Engineer: The target is a putative zinc ribbon domain-containing protein from Daejeonella, possibly just one domain of it: MENKNLCQSCSMPIEIDHVKGSEIDGSKSSEYCMYCYENGAFKEPGMSLGQMISVVETQMEKMNLPLKLIEASINKIPKLSRWKI

The starting binder is a nanobody: QVQLQESGGGLVQAGGSLRLSCAASGQTSSIYRFGWFRQAPGKEREFVALIIWDVGIAYYADSVQGRFTISRDNAETTVYLQMNSLKPEDTAVYYCAARLKDSTLSRDDYDYWGQGTQVTVSS

Predicted complex (target, then binder):
């Protein structure tokens, strides 16, 4: 199940405007969060899928989020638009 | 001490909507996040949604993603759960919970729980 309210790079929810990334014209991205995407480009364009999964898992663990939620979020990452072949 | 009081439950037809409220009182400045949980008869309590209080970022269980929205009112220290496109399987007692910034509980647990509010979705 793909949810368009998720960052298509890291699966973070982007329902709230202030967590959305920015396009080159300053408007809010409808696809990516502010931690992944800024000024129309990925902040770390060379990052691999495996590196993104590791970063997201580590960050969600530091936030003390439920383990099942972390697993669900990580399992979505390979299917997000940024990582689809 | 923090007290949580849910409200807004009731009977609704399938496809309908309800909005639950969770009013927090007491030492609310120490709250890190709120969660909504639900428990149907004979089933284990299940996670529904959470919101990280200071930043407003929300996460959802897959079963409610796209149908439910958790939100906050900072001025009244109140959390809401807007439930749309309700299904009979959403029938449960819904609980609000709060986790403190300095909590020592396991990551899946919360420091304070409300008493619950019944939501019944008829077909």
């Amino acid at each position: 199940m793909e949810n368009k309210n998720l960052c298509q790079s890291c699966s973070m929810p982007i329902e709230i405007d202030h967590v959305k990334g920015s396009e080159i014209d300053g408007s809010k991205s409808s696809e990516y969060c502010m931690y992944c995407y800024e000024n129309g480009a990925f902040k770390e364009p060379g990052m691999s899928l495996g590196q993104m999964i590791s970063v997201v898992e580590t960050q969600m663990e530091k936030m003390n989020l439920p383990l099942k939620l972390i697993e669900a979020s990580i399992n979505k990452i390979p299917k997000l638009s940024r990582w689809k072949i | 001490q923090v007290q949580l009081q849910e409200s807004g439950g009731g009977l609704v037809q399938a496809g309908g909507s309800l909005r639950l409220s969770c009013a927090a009182s007491g030492q609310t400045s120490s709250i890190y996040r709120f969660g909504w949980f639900r428990q149907a008869p004979g089933k284990e309590r299940e996670f529904v949604a959470l919101i990280i209080w200071d930043v407003g970022i929300a996460y959802y269980a897959d079963s409610v993603q796209g149908r439910f929205t958790i939100s906050r009112d900072n001025a009244e220290t109140t959390v809401y759960l807007q439930m749309n496109s309700l299904k009979p399987e959403d029938t449960a007692v819904y609980y609000c919970a709060a986790r403190l910034k300095d909590s020592t509980l396991s990551r899946d647990d919360y420091d304070y729980w409300g008493q619950g509010t019944q939501v019944t979705v008829s077909s």

How does it sit?

Analyst: Mainly over the target's stretch from Glu61 to Leu69, numbering each chain sequentially rather than by an antibody scheme. The binder's Phe47, Leu50 and Tyr59 cover a hydrophobic patch formed by Leu65, Pro66 and Leu69, while its Tyr32, Arg33, Arg107 and Asp108 hydrogen-bond to the target's backbone. CDR2 also reaches target Pro13, His18 and Val19. All structures and outcomes here are a model's predictions, plausible but untested by experiment.

Engineer: Take the best design so far as the template. What is the impact of mutating the binder's arginine 33 to tryptophan, in CDR1?

Analyst: Predicted binding strength increases, so this variant becomes the template. Arg33 hydrogen-bonds to the backbone of target Asn64, whereas Trp33 rests against Leu65 and Pro66. Covering that nonpolar surface with a broad ring probably outweighs the hydrogen bonds lost here and at binder Tyr32 and Asp108.

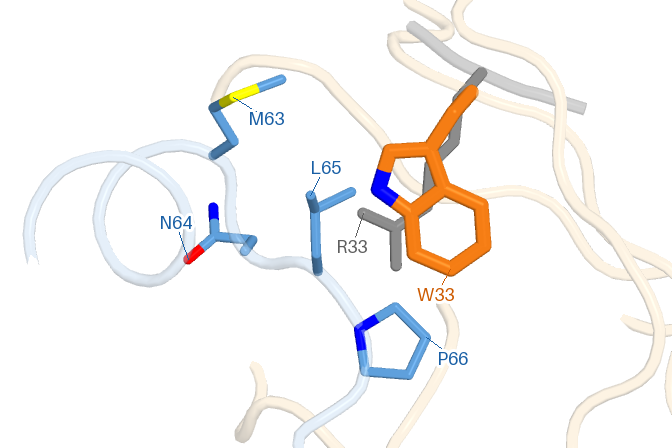
Arginine 33 to tryptophan beside target Met63 to Pro66, with the old side chain gray, the new one orange and the target blue. Throughout, dashed lines are the polar contacts of just the one model drawn; only those that persist from model to model count as bonds in the text.

Engineer: Can you tell me whether tyrosine 32 to aspartate, glycine 56 to glutamine and tyrosine 110 to phenylalanine, one in each CDR, damage the interface?

Analyst: Yes, predicted binding suffers. Tyr32 lies against target Met63, which the short, charged aspartate hardly reaches. Position 56 stays marginal, and 110 loses its faint touch on target Pro66. Uncovering the methionine may be the cost, though the mutations aren't separated.

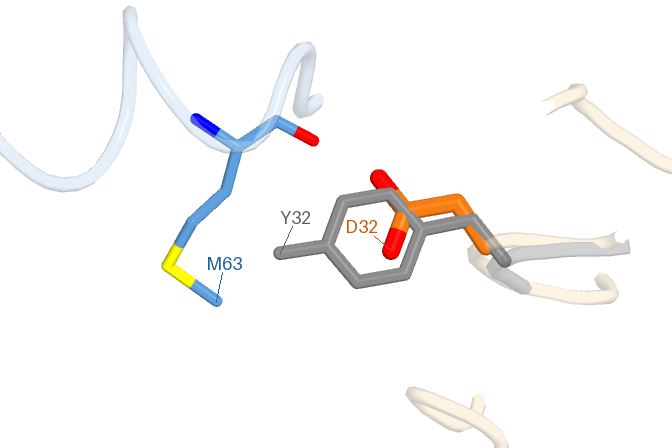
Tyrosine 32 to aspartate near target Met63.

Engineer: Any binding penalty from tyrosine 59 to alanine in CDR2, with arginine 99 to serine and arginine 107 to tryptophan in CDR3?

Analyst: A large predicted penalty. In the template, Tyr59 covers target Pro13 and Leu69, Arg99 meets Asn64, and Arg107 spans Glu61 to Ile70. The variant cannot be placed reliably, perhaps because all these supports change at once.

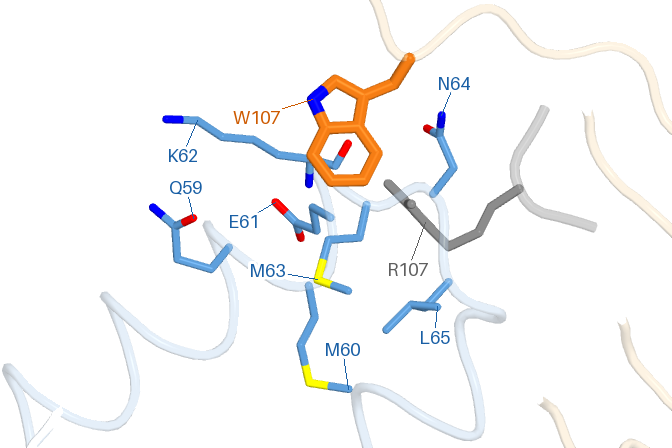
Arginine 107 to tryptophan near target Gln59 to Leu65, with the variant overlaid on the earlier pose.

Engineer: What do glycine 56 to leucine in CDR2 and serine 103 to arginine in CDR3 do?

Analyst: Predicted binding strength is about the same, and the template stays. Leu56 only grazes target Ile16, as glycine does. Arg103 gains a hydrogen bond to the backbone of target Lys62, but binder Arg107 loses its bond to Glu61, possibly an even trade.

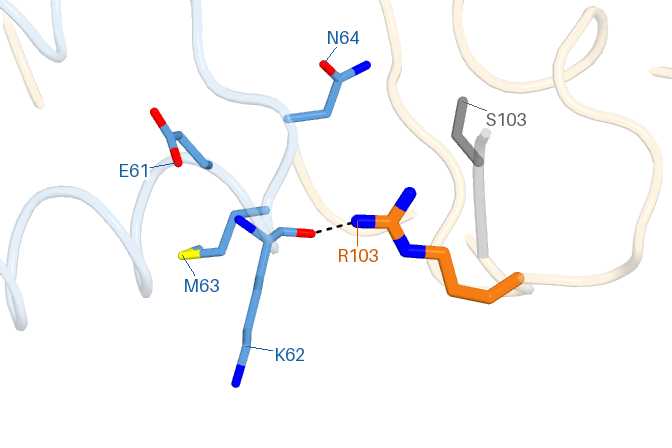
Serine 103 to arginine near target Glu61 to Asn64, with the old binder overlaid on the new pose.

Engineer: Does tyrosine 59 to leucine, alone, damage the interface?

Analyst: Yes, binding is expected to suffer. Leucine still contacts target Pro13 and Leu69, but the framework's Asp62 loses its salt bridge to target Lys76, and Arg107 its bond to Glu61. The larger aromatic ring may help seat the whole binder.

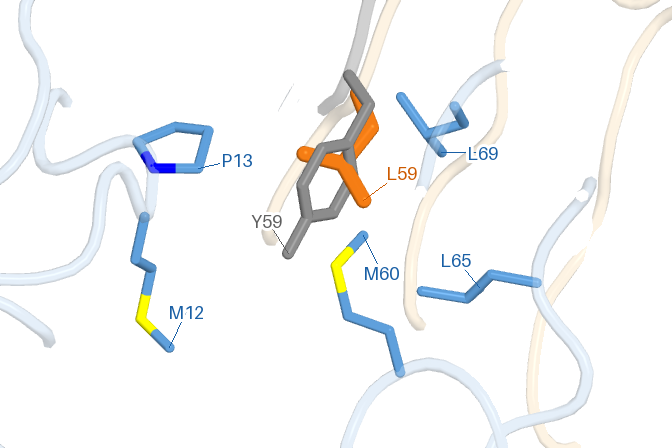
Tyrosine 59 to leucine among target Pro13, Met60, Leu65 and Leu69.

Engineer: Any penalty from valine 55 to serine in CDR2 and arginine 107 to isoleucine?

Analyst: None; it's a predicted bonus, and both mutations enter the template. Position 55 only skims target Ile16 and His18 either way. Ile107 gives up arginine's wide reach and rests on target Leu67, while binder Arg99 and Asp108 gain hydrogen bonds to Asn64 and the Leu67 backbone. A compact, nonpolar residue may let its neighbors settle closer.

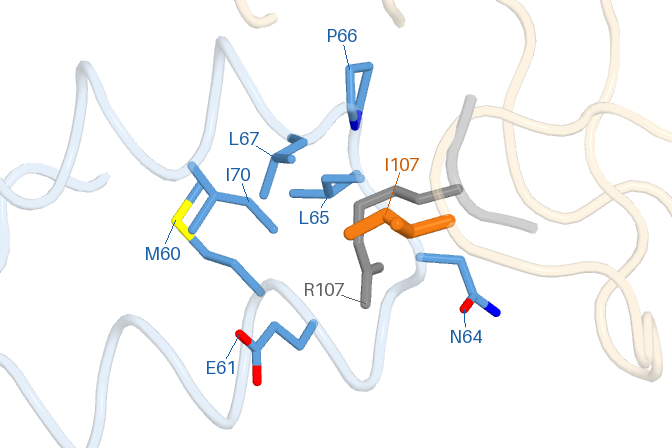
Arginine 107 to isoleucine near target Glu61, Leu65, Leu67 and Ile70.

Engineer: What is the impact of tryptophan 33 to serine?

Analyst: Predicted binding strength decreases. In this template, Trp33 covers target Leu65 and Pro66 and hydrogen-bonds to the Met63 backbone. Serine makes no lasting contact, and binder Phe37 and Leu50 lose their hold on Pro66 and Leu69. Binder Tyr32 picks up a bond to Met63, but that apparently cannot replace the ring.

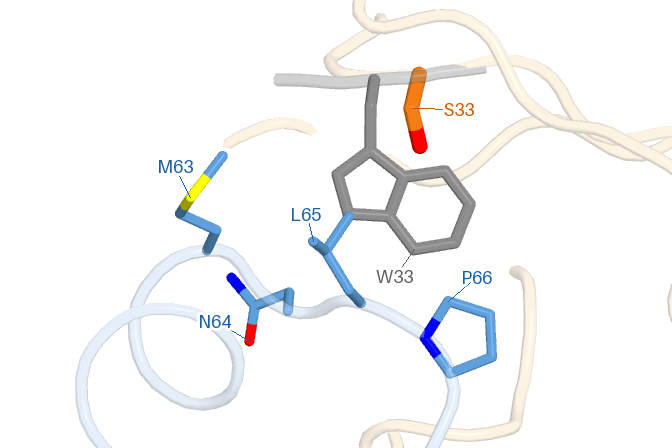
Tryptophan 33 to serine beside target Met63 to Pro66.

Engineer: Do tyrosine 32 to glutamine, leucine 105 to arginine and isoleucine 107 to proline harm the interface?

Analyst: No, they are predicted to benefit binding, and all are carried forward. Gln32 keeps the contact with target Met63, Pro107 keeps Leu67, and Arg105 brings a previously unengaged CDR3 position just within reach of Asn64. Binder Ile57 also gains target Met12. Proline may stiffen the loop, but these small contact changes don't settle the cause.

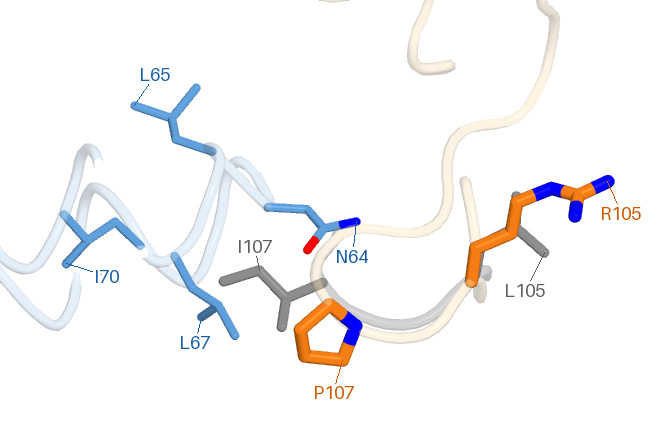
Isoleucine 107 to proline and leucine 105 to arginine near target Asn64, Leu65, Leu67 and Ile70.

Engineer: Any penalty from serine 30 to aspartate, aspartate 54 to glutamate and tyrosine 110 to alanine, again one per CDR?

Analyst: None predicted, and no bonus either, so the template stays. Positions 30 and 54 remain off the target, and Ala110 drops tyrosine's light touch on target Asn64 to Pro66. New CDR3 backbone bonds to Asn64 may offset lost framework packing on Pro66 and Trp33's lost hydrogen bond.

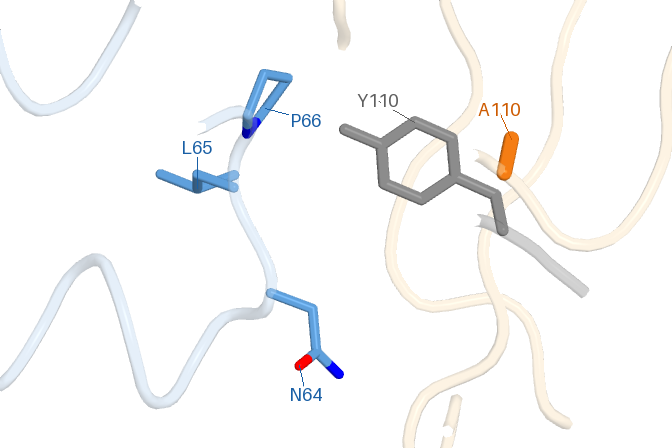
Tyrosine 110 to alanine near target Asn64, Leu65 and Pro66.

Engineer: What follows from tryptophan 33 to tyrosine, leucine 50 to phenylalanine in CDR2, and proline 107 to histidine?

Analyst: Predicted binding strength decreases sharply. Tyr33 bonds to the backbone of target Asn64 instead of Met63 and leaves Pro66, as do the framework's Phe37 and Phe47. Phe50 keeps leucine's partners, and His107 touches more of the target than proline does. Extra contacts there seem not to repay uncovering Pro66.

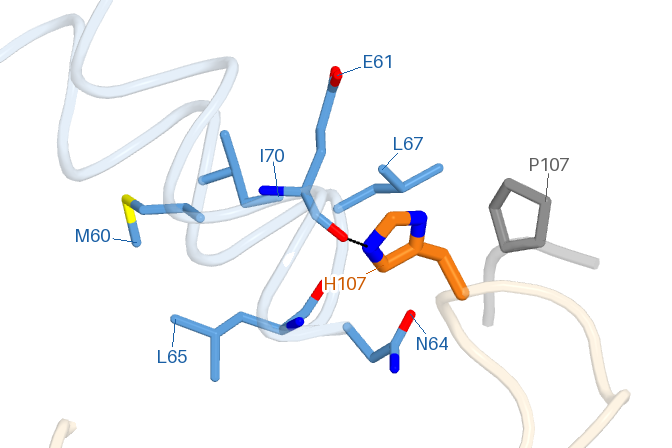
Proline 107 to histidine near target Glu61, Asn64, Leu65 and Leu67.

Engineer: Is the interface damaged by tryptophan 33 to tyrosine with proline 107 to glycine and aspartate 108 to asparagine?

Analyst: Yes, predicted binding suffers badly. Tyr33 again shifts toward target Asn64 and off Pro66. Gly107 scarcely meets Leu67, and Asn108 loses aspartate's packing and hydrogen bond there. Flexible glycine and the missing charge, which suits a backbone NH, may both loosen CDR3.

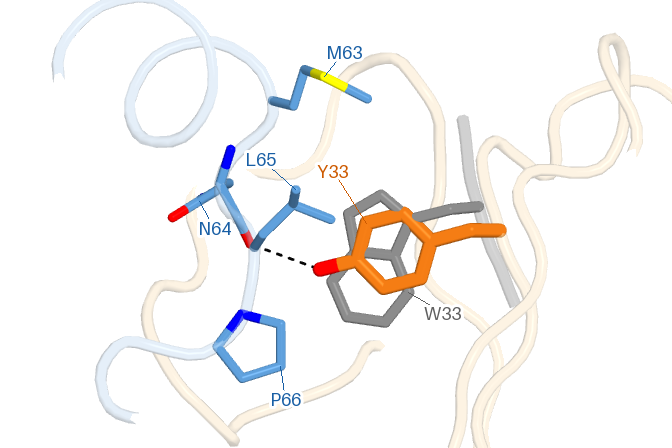
Tryptophan 33 to tyrosine beside target Met63 to Pro66.

Engineer: Any penalty from leucine 50 to proline and tyrosine 59 to glutamate?

Analyst: Yes, a large one is predicted, and no dependable pose emerges. Both original residues cover target Leu65 and Leu69. Proline could distort the binder's strand, while glutamate would bring a charge to a greasy surface.

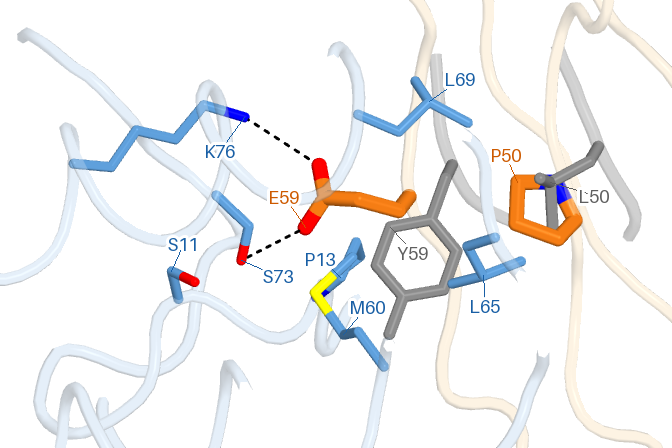
Tyrosine 59 to glutamate and leucine 50 to proline near target Pro13, Met60, Leu65 and Leu69.

Engineer: What is the impact of putting tyrosine in place of tryptophan 33, arginine 105 and proline 107?

Analyst: Predicted binding strength falls steeply. Tyr105 is out of contact, while Tyr107 adds target Glu61 and Asn64 to Leu67. Tyr33 once more abandons Pro66 and the Met63 bond. That recurring loss makes it a suspect, although it never appears without a mutation at 107.

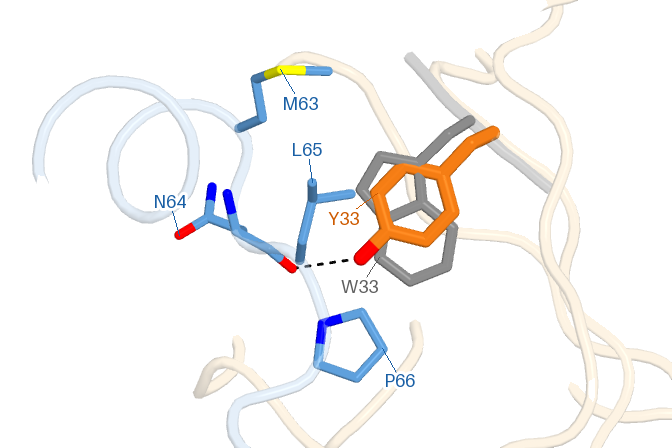
Tryptophan 33 to tyrosine near target Met63, Asn64, Leu65 and Pro66.

Engineer: Do threonine 104 to proline and serine 106 to arginine, both in CDR3, hurt the interface?

Analyst: No, binding is expected to benefit, and this becomes the template. Position 104 stays off the target. Where serine only brushes target Asn64, Arg106 bonds to it through its own backbone, and binder Arg105 now packs against Glu61 and bonds to its backbone. That suggests a better loop shape.

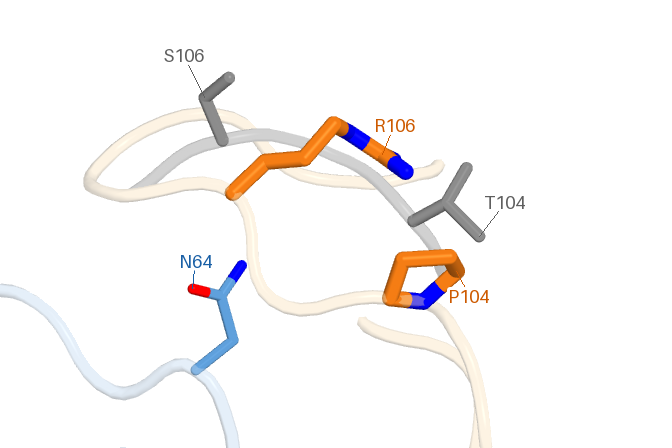
Serine 106 to arginine and threonine 104 to proline near target Asn64.

Engineer: Any penalty from arginine 105 to lysine and arginine 106 to serine?

Analyst: Yes, a predicted penalty. Both positions let go of the target, and binder Arg99 and Asp109 lose hydrogen bonds along target Lys62 to Asn64. Lysine keeps the charge but lacks arginine's branched set of donors. That may matter, or restoring serine may undo the loop's shape.

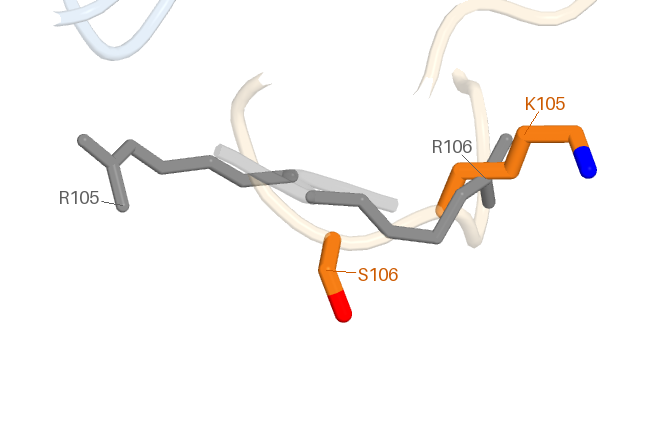
Arginine 105 to lysine and arginine 106 to serine, with the old binder overlaid on the new pose and no target residue near enough to draw.

Engineer: What comes of leucine 50 to valine, proline 107 to glycine and aspartate 108 to serine?

Analyst: Predicted binding strength decreases. The shorter Val50 retains target Pro66 but misses Leu65 and Leu69. Gly107 and Ser108 both release Leu67, and binder Arg99 and Asp109 again lose hydrogen bonds. These smaller side chains probably leave the hydrophobic surface underfilled.

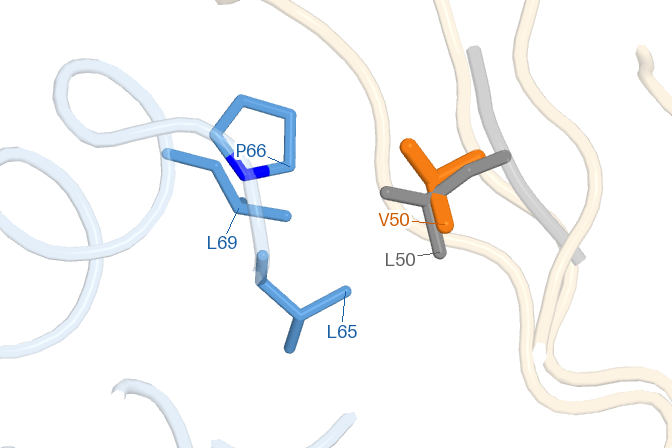
Leucine 50 to valine near target Leu65, Pro66 and Leu69.

Engineer: Does isoleucine 57 to phenylalanine, in CDR2, damage the interface?

Analyst: Yes, predicted binding suffers greatly. Ile57 fits against target Met12, Pro13 and Val19, whereas Phe57 misses Pro13. A flat ring may suit this spot less than a branched chain, though the contacts hardly explain so large a drop.

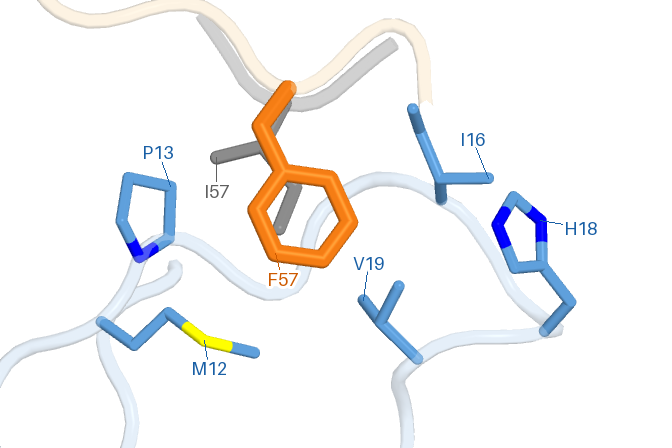
Isoleucine 57 to phenylalanine among target Met12, Pro13, Ile16, His18 and Val19.

Engineer: Which design comes out best overall?

Analyst: The template carrying Gln32, Trp33, Ser55, Pro104, Arg105, Arg106 and Pro107. It is predicted to bind far better than the start, with a confidently modelled interface: QVQLQESGGGLVQAGGSLRLSCAASGQTSSIQWFGWFRQAPGKEREFVALIIWDSGIAYYADSVQGRFTISRDNAETTVYLQMNSLKPEDTAVYYCAARLKDSPRRPDDYDYWGQGTQVTVSS

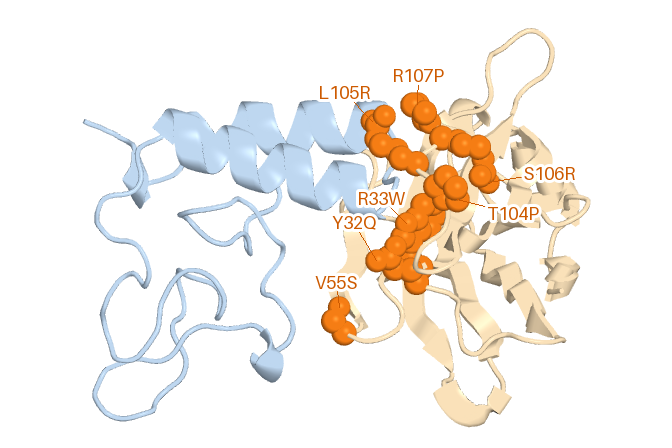
The final complex, with the target pale blue, the binder pale orange and side chains that differ from the start as orange spheres.

Engineer: So what does this target want from a binder?

Analyst: The predictions favor nonpolar cover for target Leu65, Pro66 and Leu69, from tryptophan at binder position 33, leucine at 50, tyrosine at 59 and the framework's Phe37 and Phe47. Isoleucine at 57 suits the target's Met12, Pro13 and Val19.

They also favor hydrogen bonds along target Glu61 to Asn64, from the binder's Trp33, Arg99 and Arg105 and the backbone at 106 and 109. Target Leu67 is best met by a compact proline or isoleucine at 107 beside aspartate at 108, though that evidence comes from combined mutations.

They argue against shrinking 33 or 59 and against phenylalanine at 57. Less certainly, they disfavor shortening 50, charge at 59, and glycine or an aromatic ring at 107.